# Antibody substitutions against a Thalassoglobus carbon storage regulator

An arginine on a loop of the target reaches in among light-chain aspartates, at the centre of a site formed by several strands and the turns between them. The target is the carbon storage regulator from Thalassoglobus, and the binder is an antibody Fv. All structures here are computer models, and every effect on binding is predicted from them rather than measured.

Target sequence: MEEAHISEPPFVFSMLILTRVVGQSMLIEDVHLRLEYADDRSIIFSLEKLSGGRETKVRIQRHQIVDVCYNVKLQLISVEGQSAKLGLEHPPSVSIQRFEDESPQN

Starting Fv: VH: QVQLVQSGAEVKETGESLNISCKVSGNSFNERSISWVRQMPGNGLEWMGRINLLLSYTNYRPSFQGHVTISADKSTSTAYLQWRSLKASDTAMYYCARSQGVDLGVLIAFEAIAIWGQGTMVTVSS VL: EIVMTQSPLTLPVTPGAPASISCRSSQSLLNFFGYYDLDWYLQKPGQSPQLLIYLASNRFSGVPDRFSGSGSGTDFTLKISRVEAEDVGVYYCMQDYYYYDFGQGTRLEIK

Predicted structure:
Amino acid sequence: MEEAHISEPPFVFSMLILTRVVGQSMLIEDVHLRLEYADDRSIIFSLEKLSGGRETKVRIQRHQIVDVCYNVKLQLISVEGQSAKLGLEHPPSVSIQRFEDESPQN
Amino acid sequence: QVQLVQSGAEVKETGESLNISCKVSGNSFNERSISWVRQMPGNGLEWMGRINLLLSYTNYRPSFQGHVTISADKSTSTAYLQWRSLKASDTAMYYCARSQGVDLGVLIAFEAIAIWGQGTMVTVSS
Amino acid sequence: EIVMTQSPLTLPVTPGAPASISCRSSQSLLNFFGYYDLDWYLQKPGQSPQLLIYLASNRFSGVPDRFSGSGSGTDFTLKISRVEAEDVGVYYCMQDYYYYDFGQGTRLEIK
Repeated sequence: MEEAHISEPPFVFSMLILTRVVGQSMLIEDVHLRLEYADDRSIIFSLEKLSGGRETKVRIQRHQIVDVCYNVKLQLISVEGQSAKLGLEHPPSVSIQRFEDESPQN
Repeated sequence: QVQLVQSGAEVKETGESLNISCKVSGNSFNERSISWVRQMPGNGLEWMGRINLLLSYTNYRPSFQGHVTISADKSTSTAYLQWRSLKASDTAMYYCARSQGVDLGVLIAFEAIAIWGQGTMVTVSS
Repeated sequence: EIVMTQSPLTLPVTPGAPASISCRSSQSLLNFFGYYDLDWYLQKPGQSPQLLIYLASNRFSGVPDRFSGSGSGTDFTLKISRVEAEDVGVYYCMQDYYYYDFGQGTRLEIK
């Protein structure tokens, strides 16, 4: 007999530490997140799907954890000037990439 | 107060090129996306595409991909909709429209398409 | 593409009477933050569209409180509690979950 109610294993989520400077972006699957603002208390990200649709801005203060998309939890670890150190707790199957990775600019 | 002012009406022939403009005044041009919306005579509204001015990043409805080009000139605060070769079916009213923040709280601010240009009528005859 | 279906397509209304416009989407419009990506627009005769309602139920700045929006999932409704002469025009729902798709429009007429 197979149990349909067995929850996922305890290691369903991964943790990524990522640093972004104001103006830099990340891509969570098809969702583009750009760091718009940073100070020592908070950051603001803009979010939009690559396919288009409603644009959204999310303000993240210190000690806040925000679900941004695809069960990805984003938190602010620290801010130094225009640079924000971010923690992302995400399902292993969810792709997270730097949008401007070190490849040539388009 | 932000205003979108579009270029004047155009009368063109099939096969000609066309570039219509949408000048944004008021707040910072770069902070919000500009969309283009078509309204064919006697018909409803159809979103064509959007440009994100901070990233110079453009989204198109697939049916318009390759038929039109959306671009912007940040130095003049102007967005453009361009055809390389007009078709008679391009006869329509064209609106530019700008997103605006709609605040539901401190944590999350959504945007909505709220500010519209006056429209540019394009008539394409064979 | 998300198909947006409005009904009725033409709505004649006696001044002062209520009006109700239905909009149905071909898929759920629930976004990642628990809101519905459904907006309502009015295009008055000879004018550009104007935003009335955003995120299914929120009135845009300056919109009279006789306008209200409701709904969830795939079914949404715009209501006007008491129609006035200035409300004449075409009402569009629009989804902004993936791209943007407008409904075909509902022409409100005073009879």

HC and LC mark the heavy and light chains, each numbered sequentially. Each round modifies the parent, the best design so far.

## Round 1: LC L55E

LC Leu55, in CDR-L2, lies against that arginine, target Arg54. With L55E in place, predicted binding falls sharply. The model cannot place the complex reliably, so the new contacts are unknown. Another acid may crowd the aspartates already around Arg54.

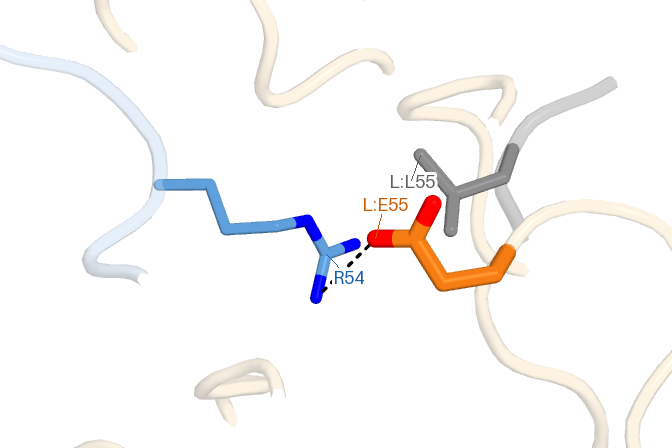
LC L55E beside target Arg54, with the old side chain gray, the new one orange and target residues blue. Throughout, dashed lines are the polar contacts of just the one model drawn; the discussion ignores those that don't recur across predictions.

## Round 2: HC L55Q, L107Y and I108D

HC Leu55, in CDR-H2, rests on target His32 and Arg34. In CDR-H3, HC Leu107 pairs its backbone with target Arg59, and HC Ile108 grazes target Thr56 and Lys57. The computed change in binding is a large decrease. No dependable pose emerges to show which substitution is responsible.

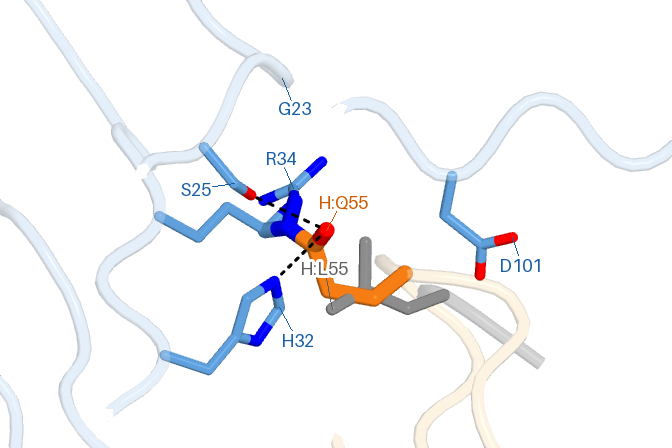
HC L55Q with target His32 and Arg34.

## Round 3: HC E111Y

HC Glu111, in CDR-H3, hydrogen-bonds through its backbone to target Arg54 and Glu55, with its negative charge close to that of Glu55. E111Y greatly improves modelled binding and becomes the parent.

The tyrosine keeps the backbone bonds and packs against target Glu55 and Lys57. The gain probably comes from removing the repulsion and laying a ring across the aliphatic parts of these long side chains.

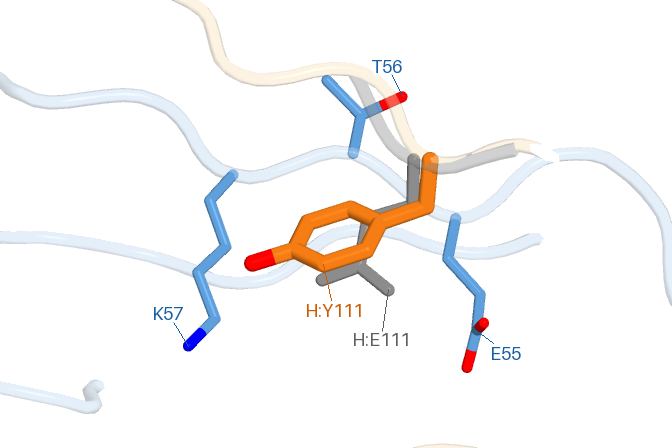
HC E111Y with target Glu55, Thr56 and Lys57.

## Round 4: HC S33N

HC Ser33, in CDR-H1, hydrogen-bonds to target Glu55. According to the prediction, the S33N variant binds about as well as the parent, which is retained. The asparagine bonds to both target Glu48 and Glu55, but HC Leu55 loses its packing on target Arg34, and the two effects may cancel.

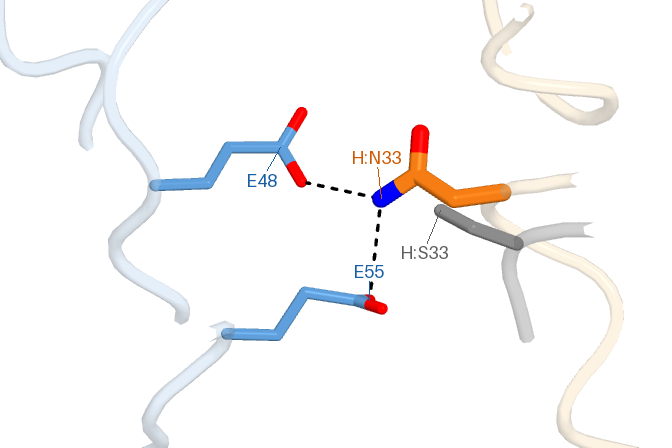
HC S33N with target Glu48 and Glu55.

## Round 5: HC L107G and LC Y99G

Besides its backbone bond, HC Leu107 now packs against target Arg59 and Gln61. LC Tyr99, in CDR-L3, leans on target Ser51. With both glycines in place, predicted binding rises, and the pair is carried forward.

HC Gly107 keeps the bond to Arg59, and LC Gly99 gains a backbone hydrogen bond with target Gly52. Glycine may let the loops settle closer to the target's main chain, although neither substitution is tested alone.

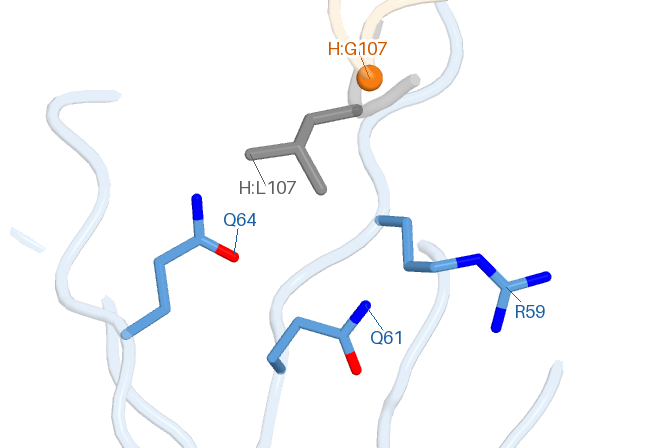
HC L107G with target Arg59, Gln61 and Gln64.

## Round 6: HC A109E and LC L55I

HC Ala109, in CDR-H3, pairs its backbone with target Lys57, and LC Leu55 packs against target Arg54. The pair makes little computed difference to binding, so the parent stands. Both contacts survive, and the glutamate forms no salt bridge with Lys57. Isoleucine plausibly supplies much the same nonpolar surface as leucine.

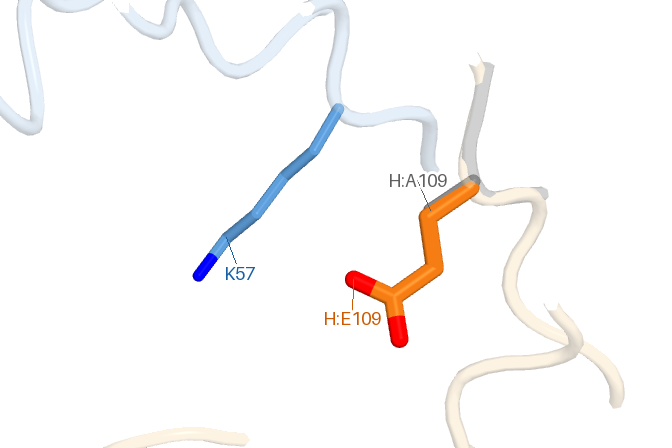
HC A109E beside target Lys57.

## Round 7: LC L55R and D96E

LC Leu55 lies against target Arg54. LC Asp96, in CDR-L3, packs on target Gly53 and Arg54, holding the latter by a backbone bond and a salt bridge. Together, the substitutions impair modelled binding and are dropped.

LC Glu96 keeps the bonds to Arg54 but leaves Gly53, LC Arg55 only brushes Arg54, and LC Phe33 loses target Thr56. Repulsion between the arginines could be responsible, as could the longer acid's fit.

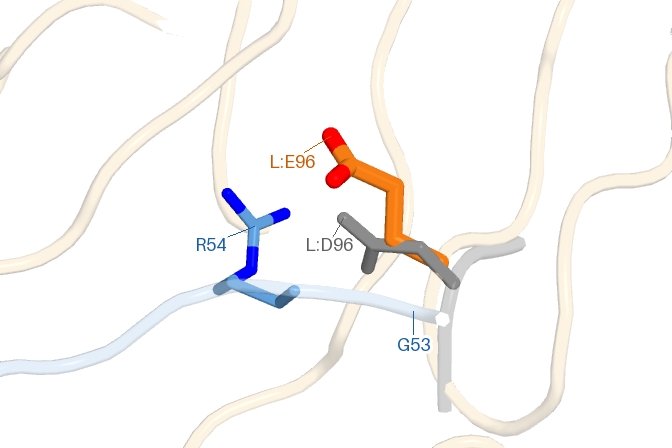
LC D96E with target Gly53 and Arg54.

## Round 8: HC S33Y, HC L55Y and LC D37M

HC Ser33 bonds to target Glu55, HC Leu55 covers target His32 and Arg34, and LC Asp37, in CDR-L1, forms a salt bridge with target Arg54. This variant is predicted to bind far worse than the parent.

HC Tyr33 bonds to target Glu48 instead, and HC Tyr55 rests on Arg34 and target Pro104. The bonds from HC Asn52 to Glu48 and HC Ser99 to Glu55 disappear. LC Met37 still touches Arg54 but cannot balance its charge, a likely though unisolated cause.

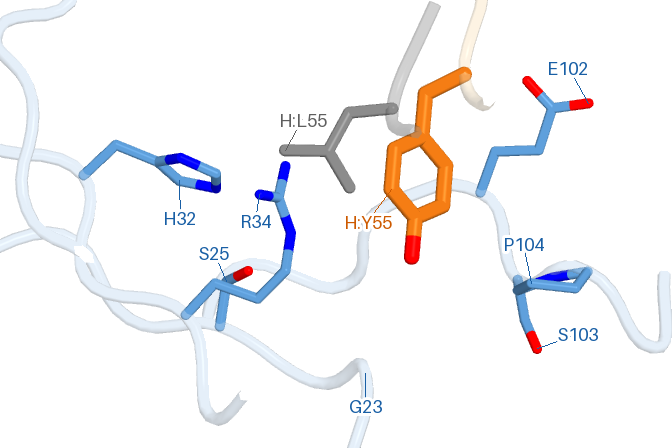
HC L55Y with target His32, Arg34 and Pro104.

## Round 9: HC N52K

HC Asn52, in CDR-H2, hydrogen-bonds to target Glu48. With N52K in place, predicted binding stays about level, and the parent is kept. The lysine forms salt bridges with target Glu48 and Glu55. The cost of stripping water from a flexible, charged side chain may offset them.

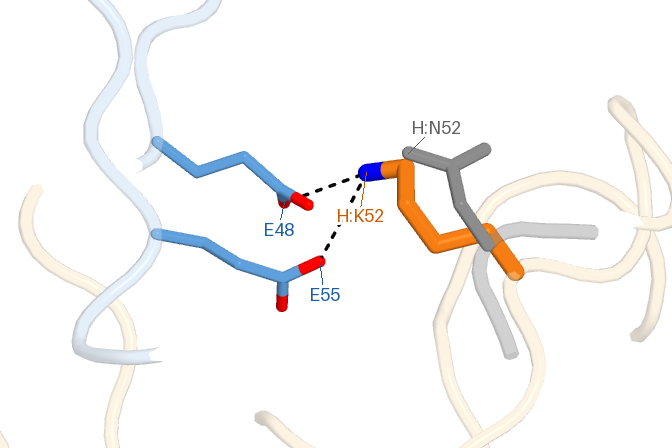
HC N52K with target Glu48 and Glu55.

## Round 10: HC L55Y

HC Leu55, packed on target His32 and Arg34, now changes alone. The computed change in binding is negligible, and leucine stays. Tyrosine keeps both contacts and adds a hydrogen bond to target Ser46. The site evidently has room for a ring, so this substitution alone is unlikely to explain round 8.

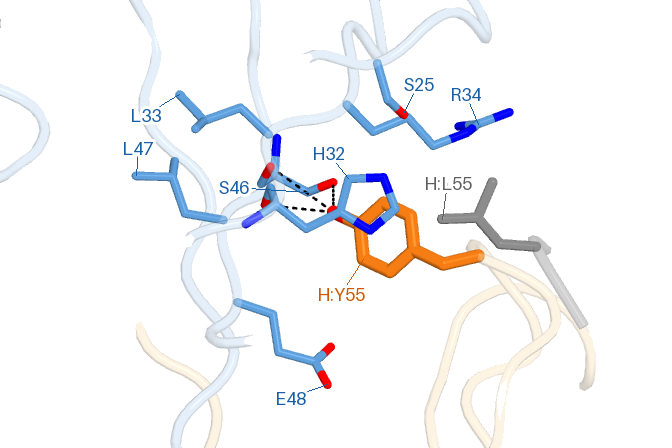
HC L55Y with target His32, Arg34 and Ser46.

## Round 11: HC N52V, HC Y57R and LC F32I

In CDR-H2, HC Asn52 bonds to target Glu48 and HC Tyr57 grazes target Leu50. LC Phe32, in CDR-L1, packs against target Lys49, Cys69 and Tyr70. The combination severely weakens modelled binding and is discarded.

HC Val52 makes no lasting contact, while HC Arg57 forms a salt bridge with target Asp101. LC Ile32 packs only on target Val68, which LC Phe33 loses. The smaller isoleucine probably covers this patch poorly, though the HC changes may contribute.

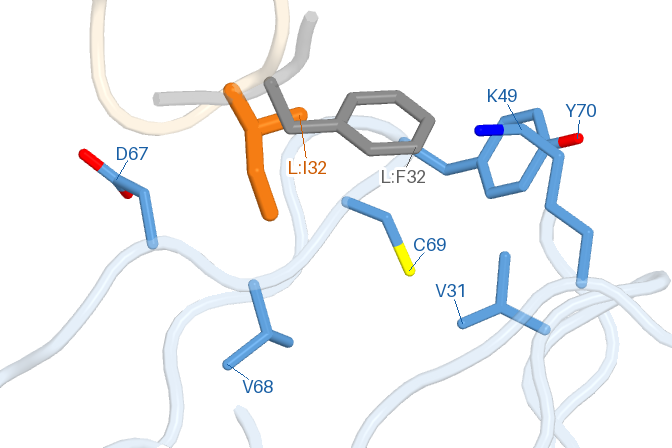
LC F32I with target Lys49, Val68, Cys69 and Tyr70.

## Round 12: HC S33Y, N52H and N59R

HC Ser33 and Asn52 bond to target Glu55 and Glu48 respectively, and HC Asn59, in CDR-H2, skims target Leu50 through Gly52. The prediction puts this variant roughly level with the parent, which stays.

HC Tyr33 bonds to Glu48, perhaps standing in for position 52, where histidine has no steady contact. HC Arg59 bonds to the Leu50 backbone, while HC Ser99 loses Glu55. With HC S33Y tolerated here, suspicion for round 8 falls further on LC D37M.

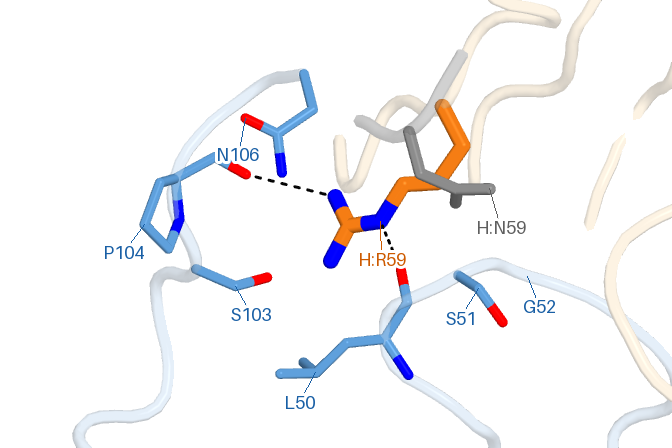
HC N59R with target Leu50, Ser51 and Gly52.

## Round 13: HC A109T, HC A112V and LC D96A

HC Ala109 pairs with the backbone of target Lys57, HC Ala112 in CDR-H3 lightly touches target Arg54, and LC Asp96 holds Arg54 by a backbone bond and a salt bridge. With all three substitutions in place, predicted binding rises, making this the parent.

HC Thr109 and Val112 keep the old contacts. LC Ala96 keeps its backbone bond and packing on Arg54 but gives up the salt bridge, and LC Leu55 no longer packs there. The contacts do not explain the gain. Threonine may suit the strand-like pairing, or the pocket may prefer fewer acids.

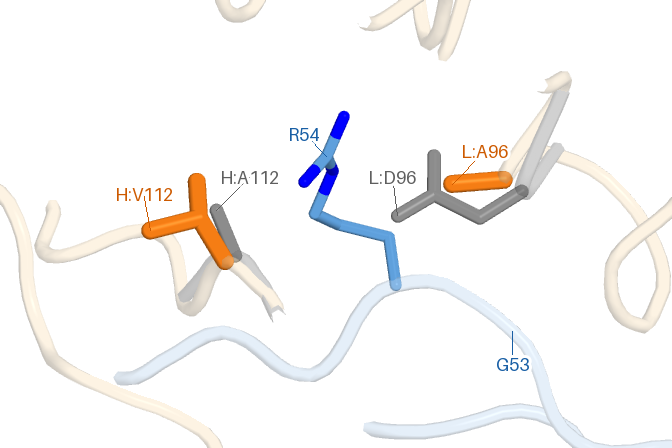
LC D96A and HC A112V with target Gly53 and Arg54.

## Round 14: HC I108L

HC Ile108 lightly touches target Thr56, Lys57 and Val58. The computed effect of I108L on binding is close to none, and isoleucine stays. Leucine packs on Val58, but LC Phe33 loses that contact, and HC Asn52 and Tyr57 lose bonds to target Glu48. The new packing seems merely to replace what is lost.

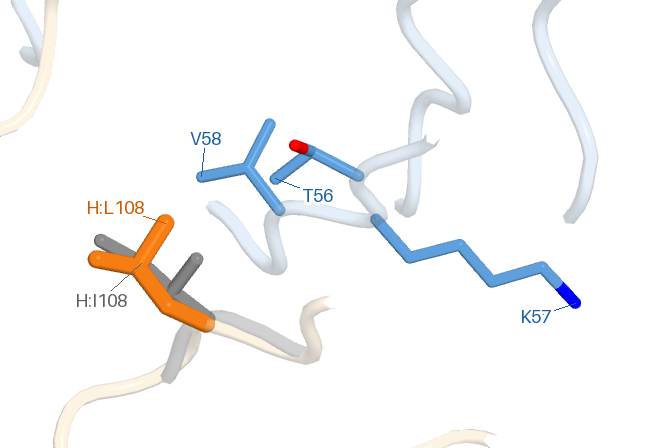
HC I108L with target Thr56, Lys57 and Val58.

## The resulting design

The best design comes from round 13 and carries HC L107G, A109T, E111Y and A112V with LC D96A and Y99G. Its interface is modelled with confidence, and it is predicted to bind far better than the starting Fv.

Final Fv: VH: QVQLVQSGAEVKETGESLNISCKVSGNSFNERSISWVRQMPGNGLEWMGRINLLLSYTNYRPSFQGHVTISADKSTSTAYLQWRSLKASDTAMYYCARSQGVDLGVGITFYVIAIWGQGTMVTVSS VL: EIVMTQSPLTLPVTPGAPASISCRSSQSLLNFFGYYDLDWYLQKPGQSPQLLIYLASNRFSGVPDRFSGSGSGTDFTLKISRVEAEDVGVYYCMQAYYGYDFGQGTRLEIK

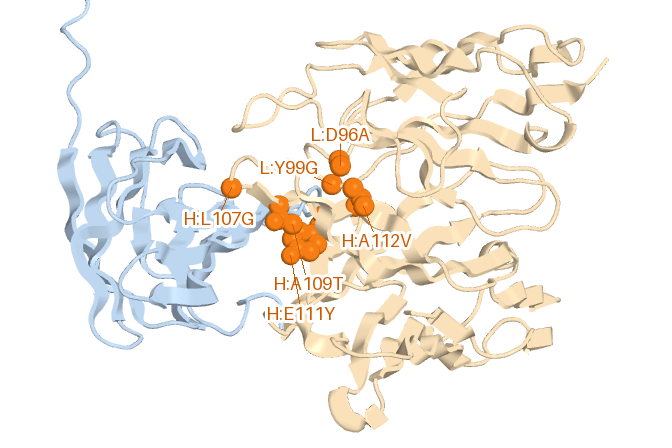
The final complex, with the target pale blue, the binder pale orange and side chains that differ from the start as orange spheres.

## What the predictions favor

The predictions favor backbone pairing of HC 107, 109 and 111 with the target strand from Glu55 to Arg59. Glycine at HC 107 and threonine at HC 109 are compatible with this, and tyrosine at HC 111 gives the clearest single gain. Small residues at LC 96 and 99 suffice for backbone bonds to the target loop from Gly52 to Arg54.

Target Arg54 appears best served by LC Asp37 and Asp39, with HC Phe110 alongside and a nonpolar residue at LC 55. The best models keep aromatic rings at LC 32 and 33 over the patch around target Val68. They also keep HC Arg50 and hydrogen-bonding side chains at HC 33 and 52 facing target Glu48 and Glu55, though extra polar bonds there bring no predicted gain.

The models argue against an acid at HC 111 or a charge at LC 55. On weaker evidence from combined substitutions, they also disfavor removing the charge of LC Asp37 or the ring of LC Phe32.